# Side-chain changes in a minibinder against a bacterial DUF2693 protein

The starting design is a helical minibinder of 80 residues that lies against the strands and neighbouring loops of its target, a bacterial DUF2693 domain-containing protein.

Target sequence: MKELINALKNGIVVISFKKIDSGDIRVMPSTLNEDLMPDGVKIMNISSESETIMVWSLDKNAWRDIRVNTITEWRVENA

Starting binder sequence: SIFEKIINKYLEIRDKVNKKEKDPDTAGDELEELIAELKKNAGKETIREVIAAVEADMKHKEDFKGAAQNFILEMEKLLQ

Predicted complex (target, then binder):
């Protein structure tokens, strides 16, 4: 968890999680690095101790929530 | 009314996420559909009322805060 949050703050992390409703694996390029977000995106308080994480989704261009216990893998990606 | 239709759908989505019947990512997609409906069918006064209702609801804990915040941000863009 802490390692994932730190990675998100430093760049792009591709997160794979199993969607609770469909069972499909969602692969989401995500970030918490302000430099990778569009101008004007409002920064929110983000807790590292929550059952969910809130990330900026680069493929949706939007904030999304991911339940931590549904994550199957994640990897850091160079921009 | 458009307000009641949108708020009822928002609450249904929120409730399903809280009950772990709907994935938060799916909820985000569904809220984007509500934005399209508001853009097509609602005046600015109605949009302001929806924003106020969702902001009041967000003060409660839920697994859905990212999608709900994005919903508010997109509605605010419609008021521009």
């Amino acid at each position: 968890m802490k390692e994932l949050i730190n990675a998100l703050k430093n760049g792009i992390v591709v997160i794979s999680f199993k969607k609770i409703d469909s069972g499909d694996i969602r692969v989401m390029p995500s970030t918490l690095n302000e430099d990778l977000m569009p101008d004007g995106v409002k920064i929110m308080n983000i807790s590292s101790e929550s059952e969910t994480i809130m990330v900026w989704s680069l493929d949706k261009n939007a904030w999304r929530d991911i339940r931590v216990n549904t994550i199957t893998e994640w990897r850091v990606e160079n921009a | 009314s458009i307000f009641e239709k949108i708020i009822n759908k928002y609450l249904e989505i929120r409730d399903k996420v809280n009950k772990k019947e709907k994935d938060p990512d799916t909820a985000g997609d569904e809220l984007e559909e509500l934005i399209a409906e508001l853009k097509k069918n609602a005046g600015k006064e109605t949009i302001r009322e929806v924003i106020a209702a969702v902001e009041a609801d967000m003060k409660h804990k839920e697994d859905f805060k990212g999608a709900a915040q994005n919903f508010i941000l997109e509605m605010e863009k419609l008021l521009q």

The binder's helix 2 presents Asp25, Asp29 and Glu32 to a basic patch made of target Lys19, Arg26, Lys60 and Arg64. Nearby, binder Asp23 and Thr26 hydrogen-bond to the target segment from Lys19 to Asp21. Binder loop residue Asp63 pairs with target Arg67, and the backbone of helix 4 hydrogen-bonds to target Asp65.

All structures and outcomes here are computed predictions, with no binding measurements behind them. Each variant is made from, and compared with, the best binder so far, called the template.

1. Asp23 to Met ranks worse than the starting design. In the loop before helix 2, the aspartate hydrogen-bonds to the backbone of target Ile20. Methionine reaches more of the target, including Phe17 and Thr70, but gives up that bond, which suggests that the polar contact is worth more than the extra packing.

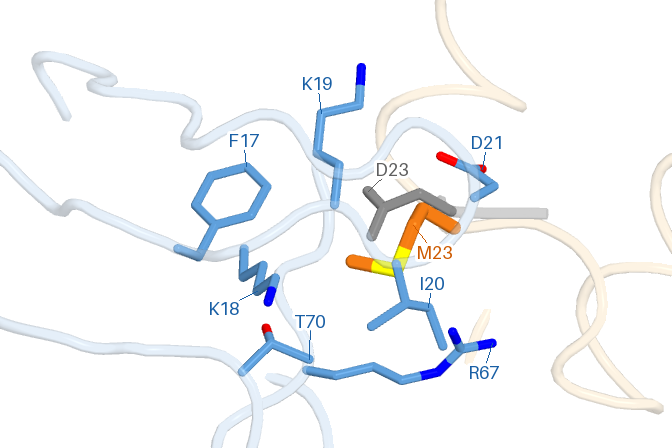
Binder Asp23 to Met, with the old side chain gray, the new one orange, and target residues including Phe17, Lys19, Ile20 and Asp21 blue. In every panel, a dashed line is a polar contact in that particular model; a bond that most other predictions lack is treated as absent in the text.

2. With Glu21 to Asn and Thr26 to Leu together, predicted affinity is lower. Binder position 21 only grazes the target in either form. Thr26, on helix 2, hydrogen-bonds to target Lys19 and Asp21, and leucine has no hydroxyl to do the same. That is the likelier cause, although the two changes are not separated.

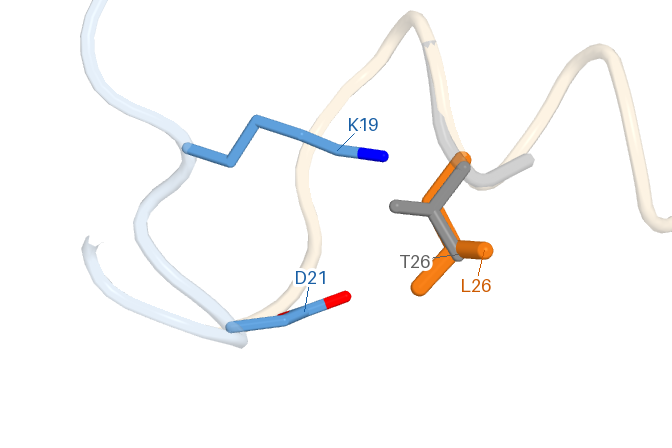
Binder Thr26 to Leu, beside target Lys19 and Asp21.

3. Glu21 to Asp leaves the ranking about where it was. This loop residue makes only glancing contact with the target's Asp21 at either length, so shortening it has little to disturb. The starting design remains the template.

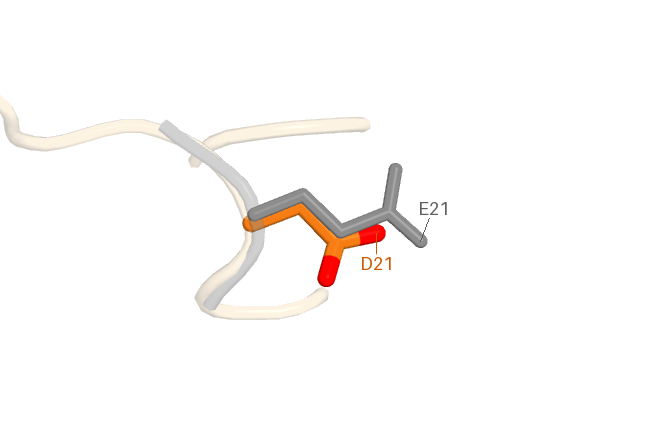
Binder Glu21 to Asp, with no target residue near enough to be drawn.

4. Glu62 to Ser ranks better and becomes the template. Neither side chain holds a steady contact with the target from this loop position. The change removes a negative charge, but the contacts do not explain the gain.

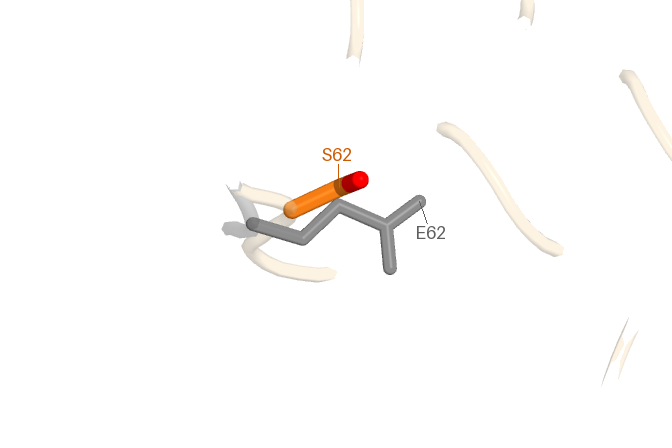
Binder Glu62 to Ser, with no target residue within drawing range.

5. Lys20 to Gly, combined with Asp29 to Lys, makes the modelled interface deteriorate sharply. In the template, loop residue Lys20 forms a salt bridge with target Glu51 and lies against target Arg67, and glycine gives up both. On helix 2, reversing the charge at position 29 removes salt bridges to target Lys60 and Arg64 and puts a cation near a basic patch. Either change, or both, could be responsible.

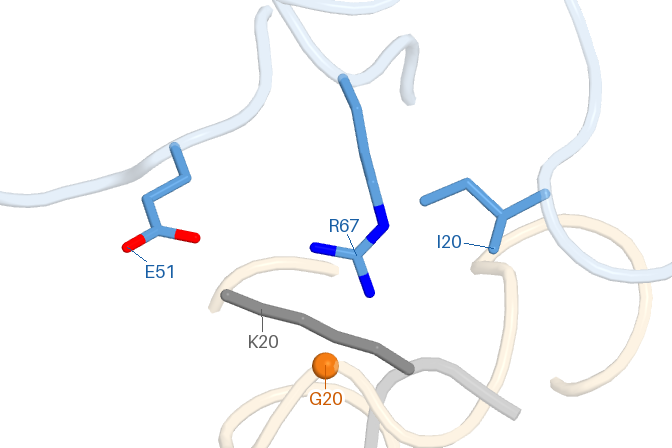
Binder Lys20 to Gly, near target Ile20, Glu51 and Arg67.

6. Glu32 to Lys is far inferior by the score. The salt bridge from this helix 2 position to target Arg64 gives way to two positive charges close together. Repulsion is a plausible cause, and contacts around binder Asp23 and Thr26 shift as well.

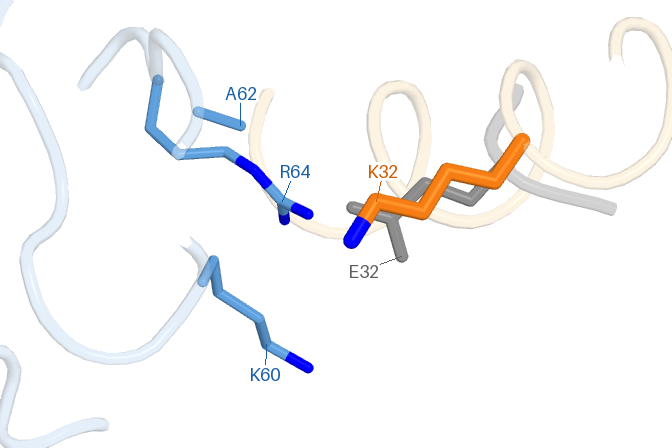
Binder Glu32 to Lys, facing target Lys60, Ala62 and Arg64.

7. Asp63 to Thr makes no appreciable difference and is not kept. The loop aspartate has mixed surroundings, pairing with target Arg67 while sitting close to the like-charged target Glu51. Threonine sheds both interactions and rests against target Glu51 and Thr52, while binder Asn70 gains a hydrogen bond to the backbone of target Trp63. The gains and losses may cancel.

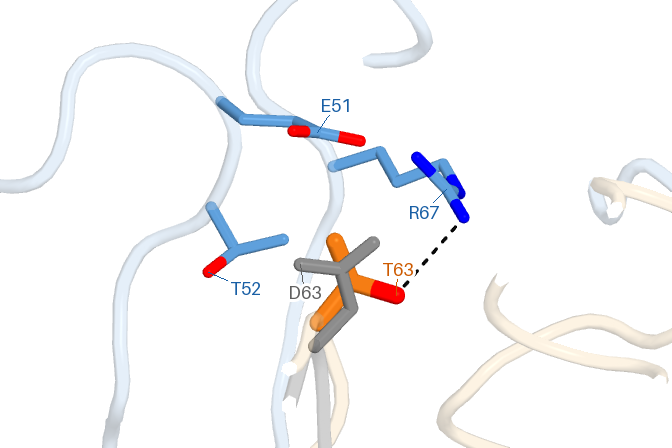
Binder Asp63 to Thr, among target Glu51, Thr52 and Arg67.

8. Lys22 to Phe with Asp23 to Leu ranks far worse. In the template, Lys22 only brushes the target, whereas Asp23 bonds to the backbone of target Ile20. The variant cannot be placed reliably on the target, so there are no new contacts to interpret. Two hydrophobic side chains may be a poor match for a loop that docks through hydrogen bonds.

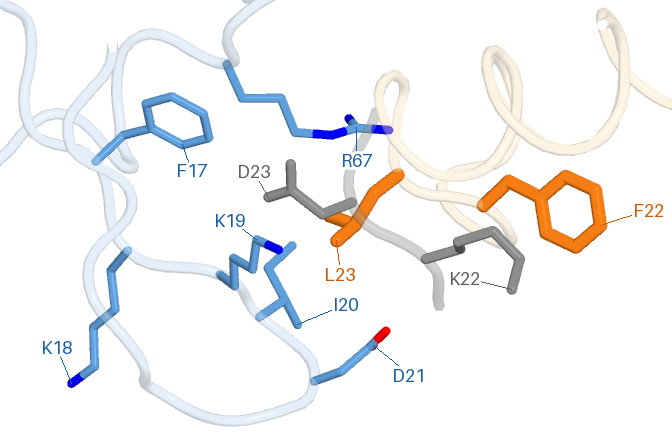
Binder Lys22 to Phe and Asp23 to Leu, with target residues including Lys19, Ile20, Asp21 and Arg67.

9. Predicted affinity is essentially unchanged by Glu32 to Val, and the template stays. Valine hardly reaches target Arg64, so the salt bridge is lost at no evident cost. The penalty for lysine in variant 6 therefore probably comes from introducing a positive charge more than from losing the negative one.

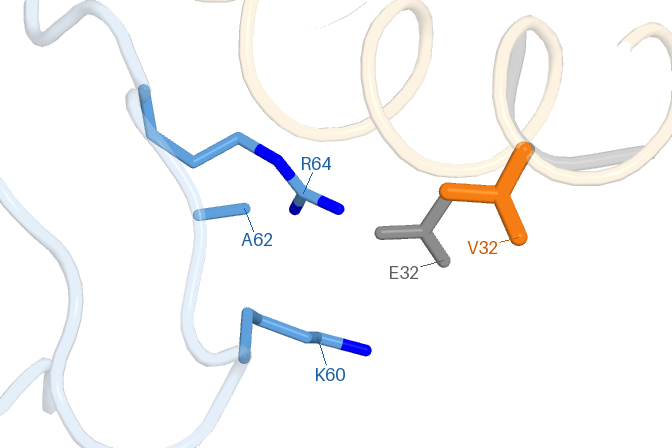
Binder Glu32 to Val, facing target Lys60, Ala62 and Arg64.

10. The modelled interface deteriorates with Asp25 to Pro and Lys65 to Ile. Asp25, early in helix 2, forms salt bridges with target Lys19, Arg26 and Arg64. Proline trades these for packing against target Phe17, Met28 and Asp65, and the neighbouring binder Thr26 loses its hydrogen bonds to the target. Binder position 65, on helix 4, stays marginal in both forms, so proline is the stronger suspect.

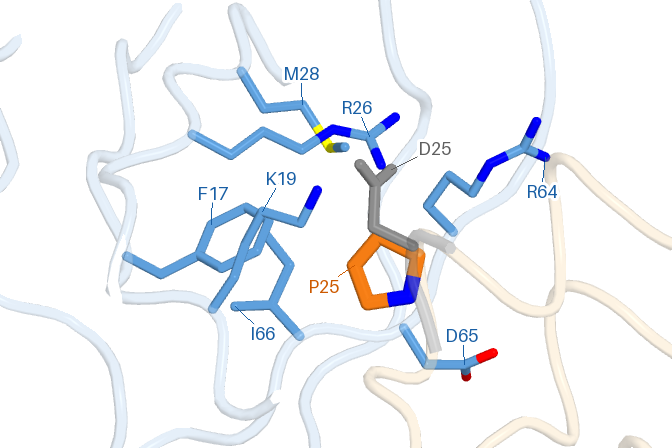
Binder Asp25 to Pro, with target residues including Phe17, Lys19, Arg26, Met28 and Arg64.

11. Asp23 to Met, now paired with Thr26 to Gln, is inferior by the score. Methionine again lies against the target without bonding to the backbone of its Ile20. Glutamine is polar, yet it does not reproduce the threonine's bonds to target Lys19 and Asp21, perhaps because it is too long. Binder Asp25 also loses its salt bridge to target Lys19.

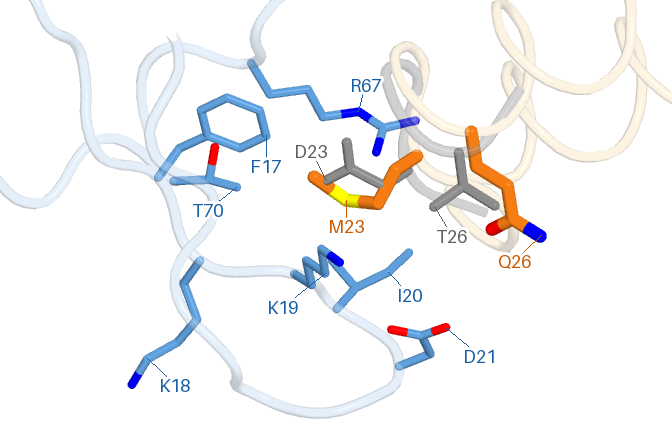
Binder Asp23 to Met and Thr26 to Gln, with target residues including Phe17, Lys19, Ile20 and Asp21.

12. Lys20 to Tyr plus Thr26 to Glu lowers predicted affinity. Tyrosine leans on target Ile20 and Arg67 but forfeits the salt bridge to target Glu51. Glutamate replaces the threonine's hydrogen bonds with a negative charge next to target Asp21, and binder Asp23 and Asp25 lose contacts too. Disruption of this polar network may explain the result, though the tyrosine could contribute.

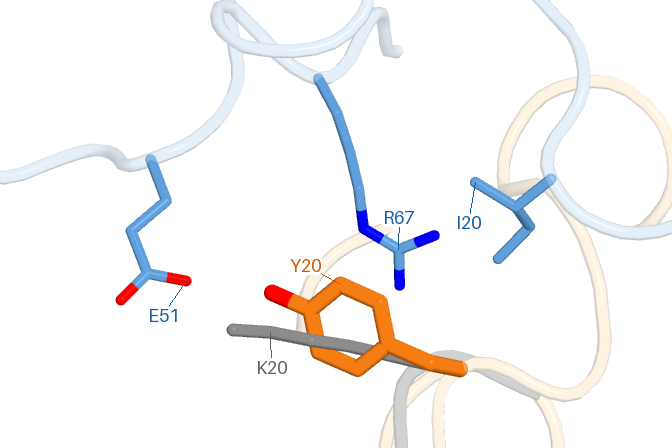
Binder Lys20 to Tyr, near target Ile20, Glu51 and Arg67.

13. Asp63 to Glu ranks about level with the template and is not adopted. The longer acid still pairs with target Arg67 and still sits near target Glu51, so the same electrostatic compromise seems to persist.

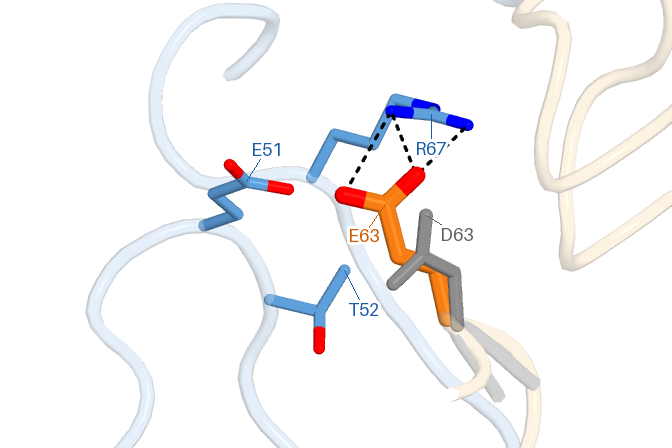
Binder Asp63 to Glu, among target Glu51, Thr52 and Arg67.

14. Together, Asp23 to Thr and Phe64 to Tyr rank worse. Threonine keeps a hydrogen bond to the backbone of target Ile20 and bonds to target Asp21, but no longer packs against that isoleucine. Binder loop position 64 only skims target Asp65 with either ring. The cost cannot be assigned to one change, but keeping the bond to target Ile20 is not enough to protect this variant.

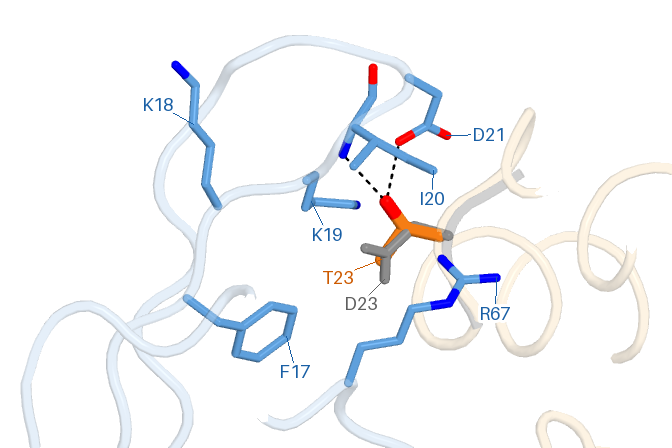
Binder Asp23 to Thr, with target residues including Lys19, Ile20 and Asp21.

15. Phe64 to Ile is superior by the score and joins Ser62 in the template. Like the phenylalanine, isoleucine scarcely meets target Asp65. Binder Asn70 gains a hydrogen bond to the backbone of target Trp63, but that bond also appears in variant 7 with no net benefit. An effect on the shape of the loop is possible, though the contacts leave the reason open.

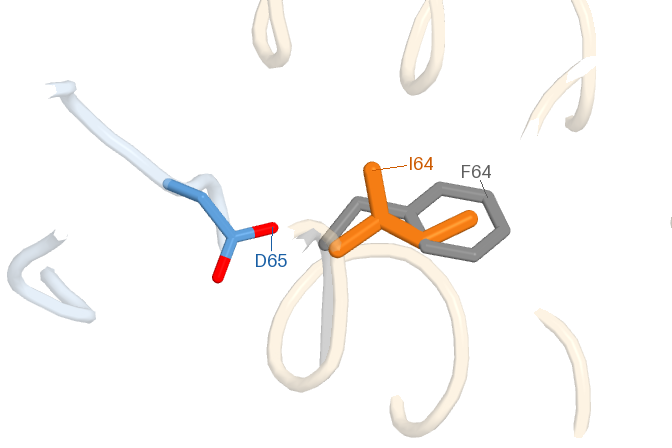
Binder Phe64 to Ile, beside target Asp65.

16. With Asp63 to Phe and Asn70 to His, the modelled interface improves, and both are carried forward. Phenylalanine gives up the salt bridge, removes the like charge beside target Glu51, and spreads across target Glu49, Glu51, Thr52 and Arg67. On helix 4, histidine loses the asparagine's hydrogen bond but extends the packing from target Ala62 to target Trp56 and Trp63. Binder Gln69 shifts from target Met44 to Ile43, and binder Leu73 meets target Val41. Broader packing by the two rings is a reasonable explanation, but neither can be credited alone.

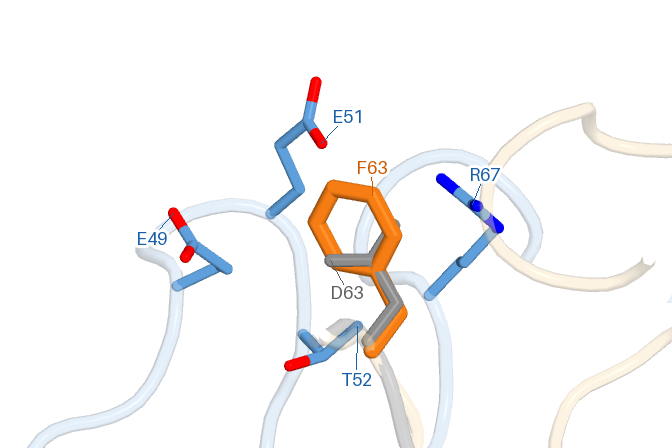
Binder Asp63 to Phe, among target Glu49, Glu51, Thr52 and Arg67.

17. Predicted affinity is much lower after Gly66 to Asn. This helix 4 glycine bonds to target Asp65 through its backbone. Asparagine keeps that bond, adds one from its side chain and touches target Met54, yet binder Lys20, Asp25 and Phe63 all lose contacts. A side chain here may keep the helix from seating closely, with effects across the interface.

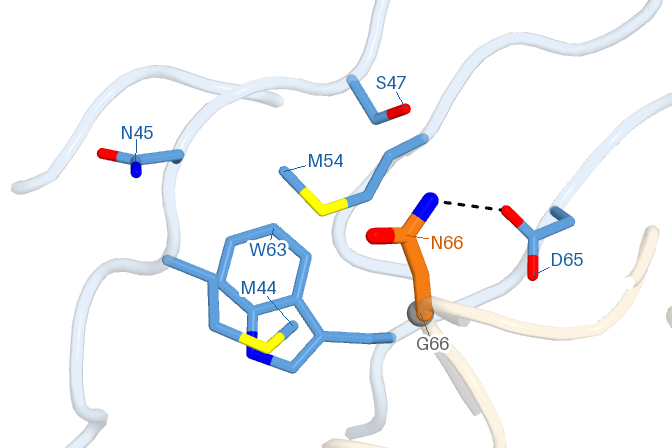
Binder Gly66 to Asn, with target residues including Met54, Trp63 and Asp65.

18. Asp25 to Leu ranks worse. Leucine packs widely, against target Phe17, Met28 and the surrounding basic residues, but cannot form the salt bridges to target Lys19, Arg26 and Arg64. In line with the proline variant, this site appears to prefer a negative charge over added hydrophobic contact.

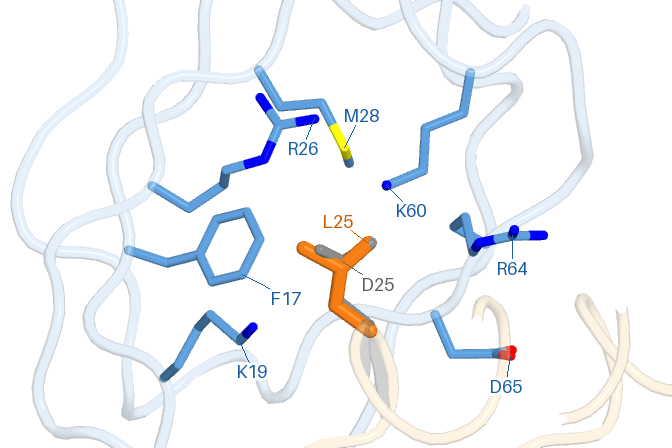
Binder Asp25 to Leu, with target residues including Phe17, Lys19, Arg26, Met28 and Arg64.

19. Asp29 to Tyr comes out about even, so the template stands. Tyrosine loses the salt bridges to target Lys60 and Arg64 and lies along that lysine instead, while binder Glu32 picks up a salt bridge to it. This compensation may be why the acid is dispensable. It also suggests that the drop in variant 5 involves the added positive charge or the loss of binder Lys20.

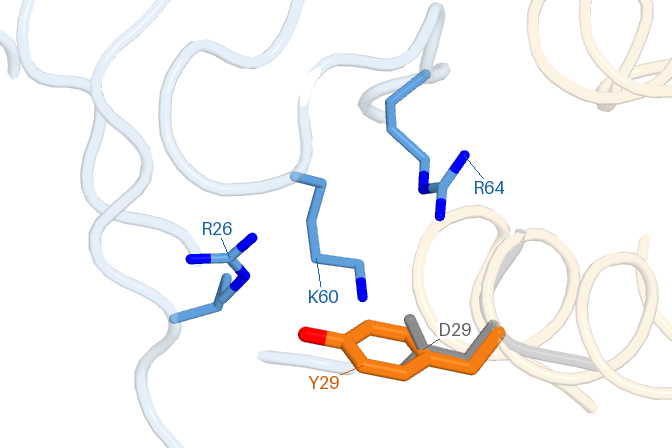
Binder Asp29 to Tyr, facing target Arg26, Lys60 and Arg64.

The best design overall is variant 16, which carries Glu62 to Ser, Asp63 to Phe, Phe64 to Ile and Asn70 to His. It ranks far better than the start, and its interface is predicted with confidence.

Final binder sequence: SIFEKIINKYLEIRDKVNKKEKDPDTAGDELEELIAELKKNAGKETIREVIAAVEADMKHKSFIKGAAQHFILEMEKLLQ

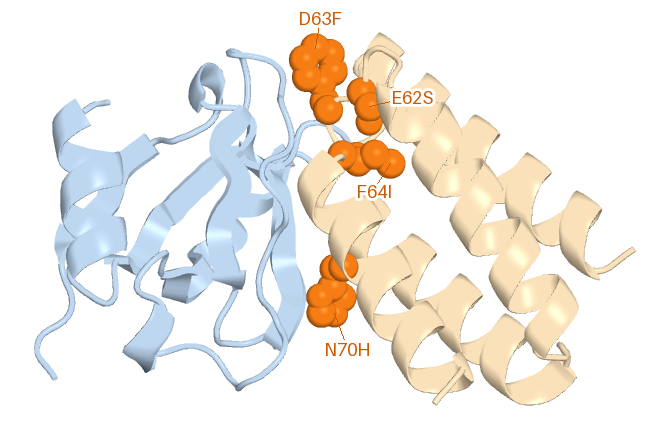
The final complex, with the target pale blue, the binder pale orange and the side chains that differ from the start as orange spheres.

Against this target, the predictions favor a binder with a compact polar core of Asp23, Asp25 and Thr26. Asp25 supplies the charge for target Lys19, Arg26 and Arg64, while the other two hydrogen-bond along the target segment from Lys19 to Asp21. Every variant that alters this core ranks worse, even where packing increases, although Thr26 is only ever changed alongside another residue. Farther along helix 2, binder positions 29 and 32 each tolerate the neutral residue tried there. Lysine is best avoided at 32, and possibly at 29.

On the other side of the interface, the predictions favor packing, with binder Phe63 over target Glu49, Glu51, Thr52 and Arg67 and binder His70 against target Trp56, Ala62 and Trp63, a preference seen only for the pair. Ser62 and Ile64 help in the binder's loop despite little direct contact. Binder position 66 is best left as glycine, since asparagine there adds local contacts at a large cost in predicted affinity.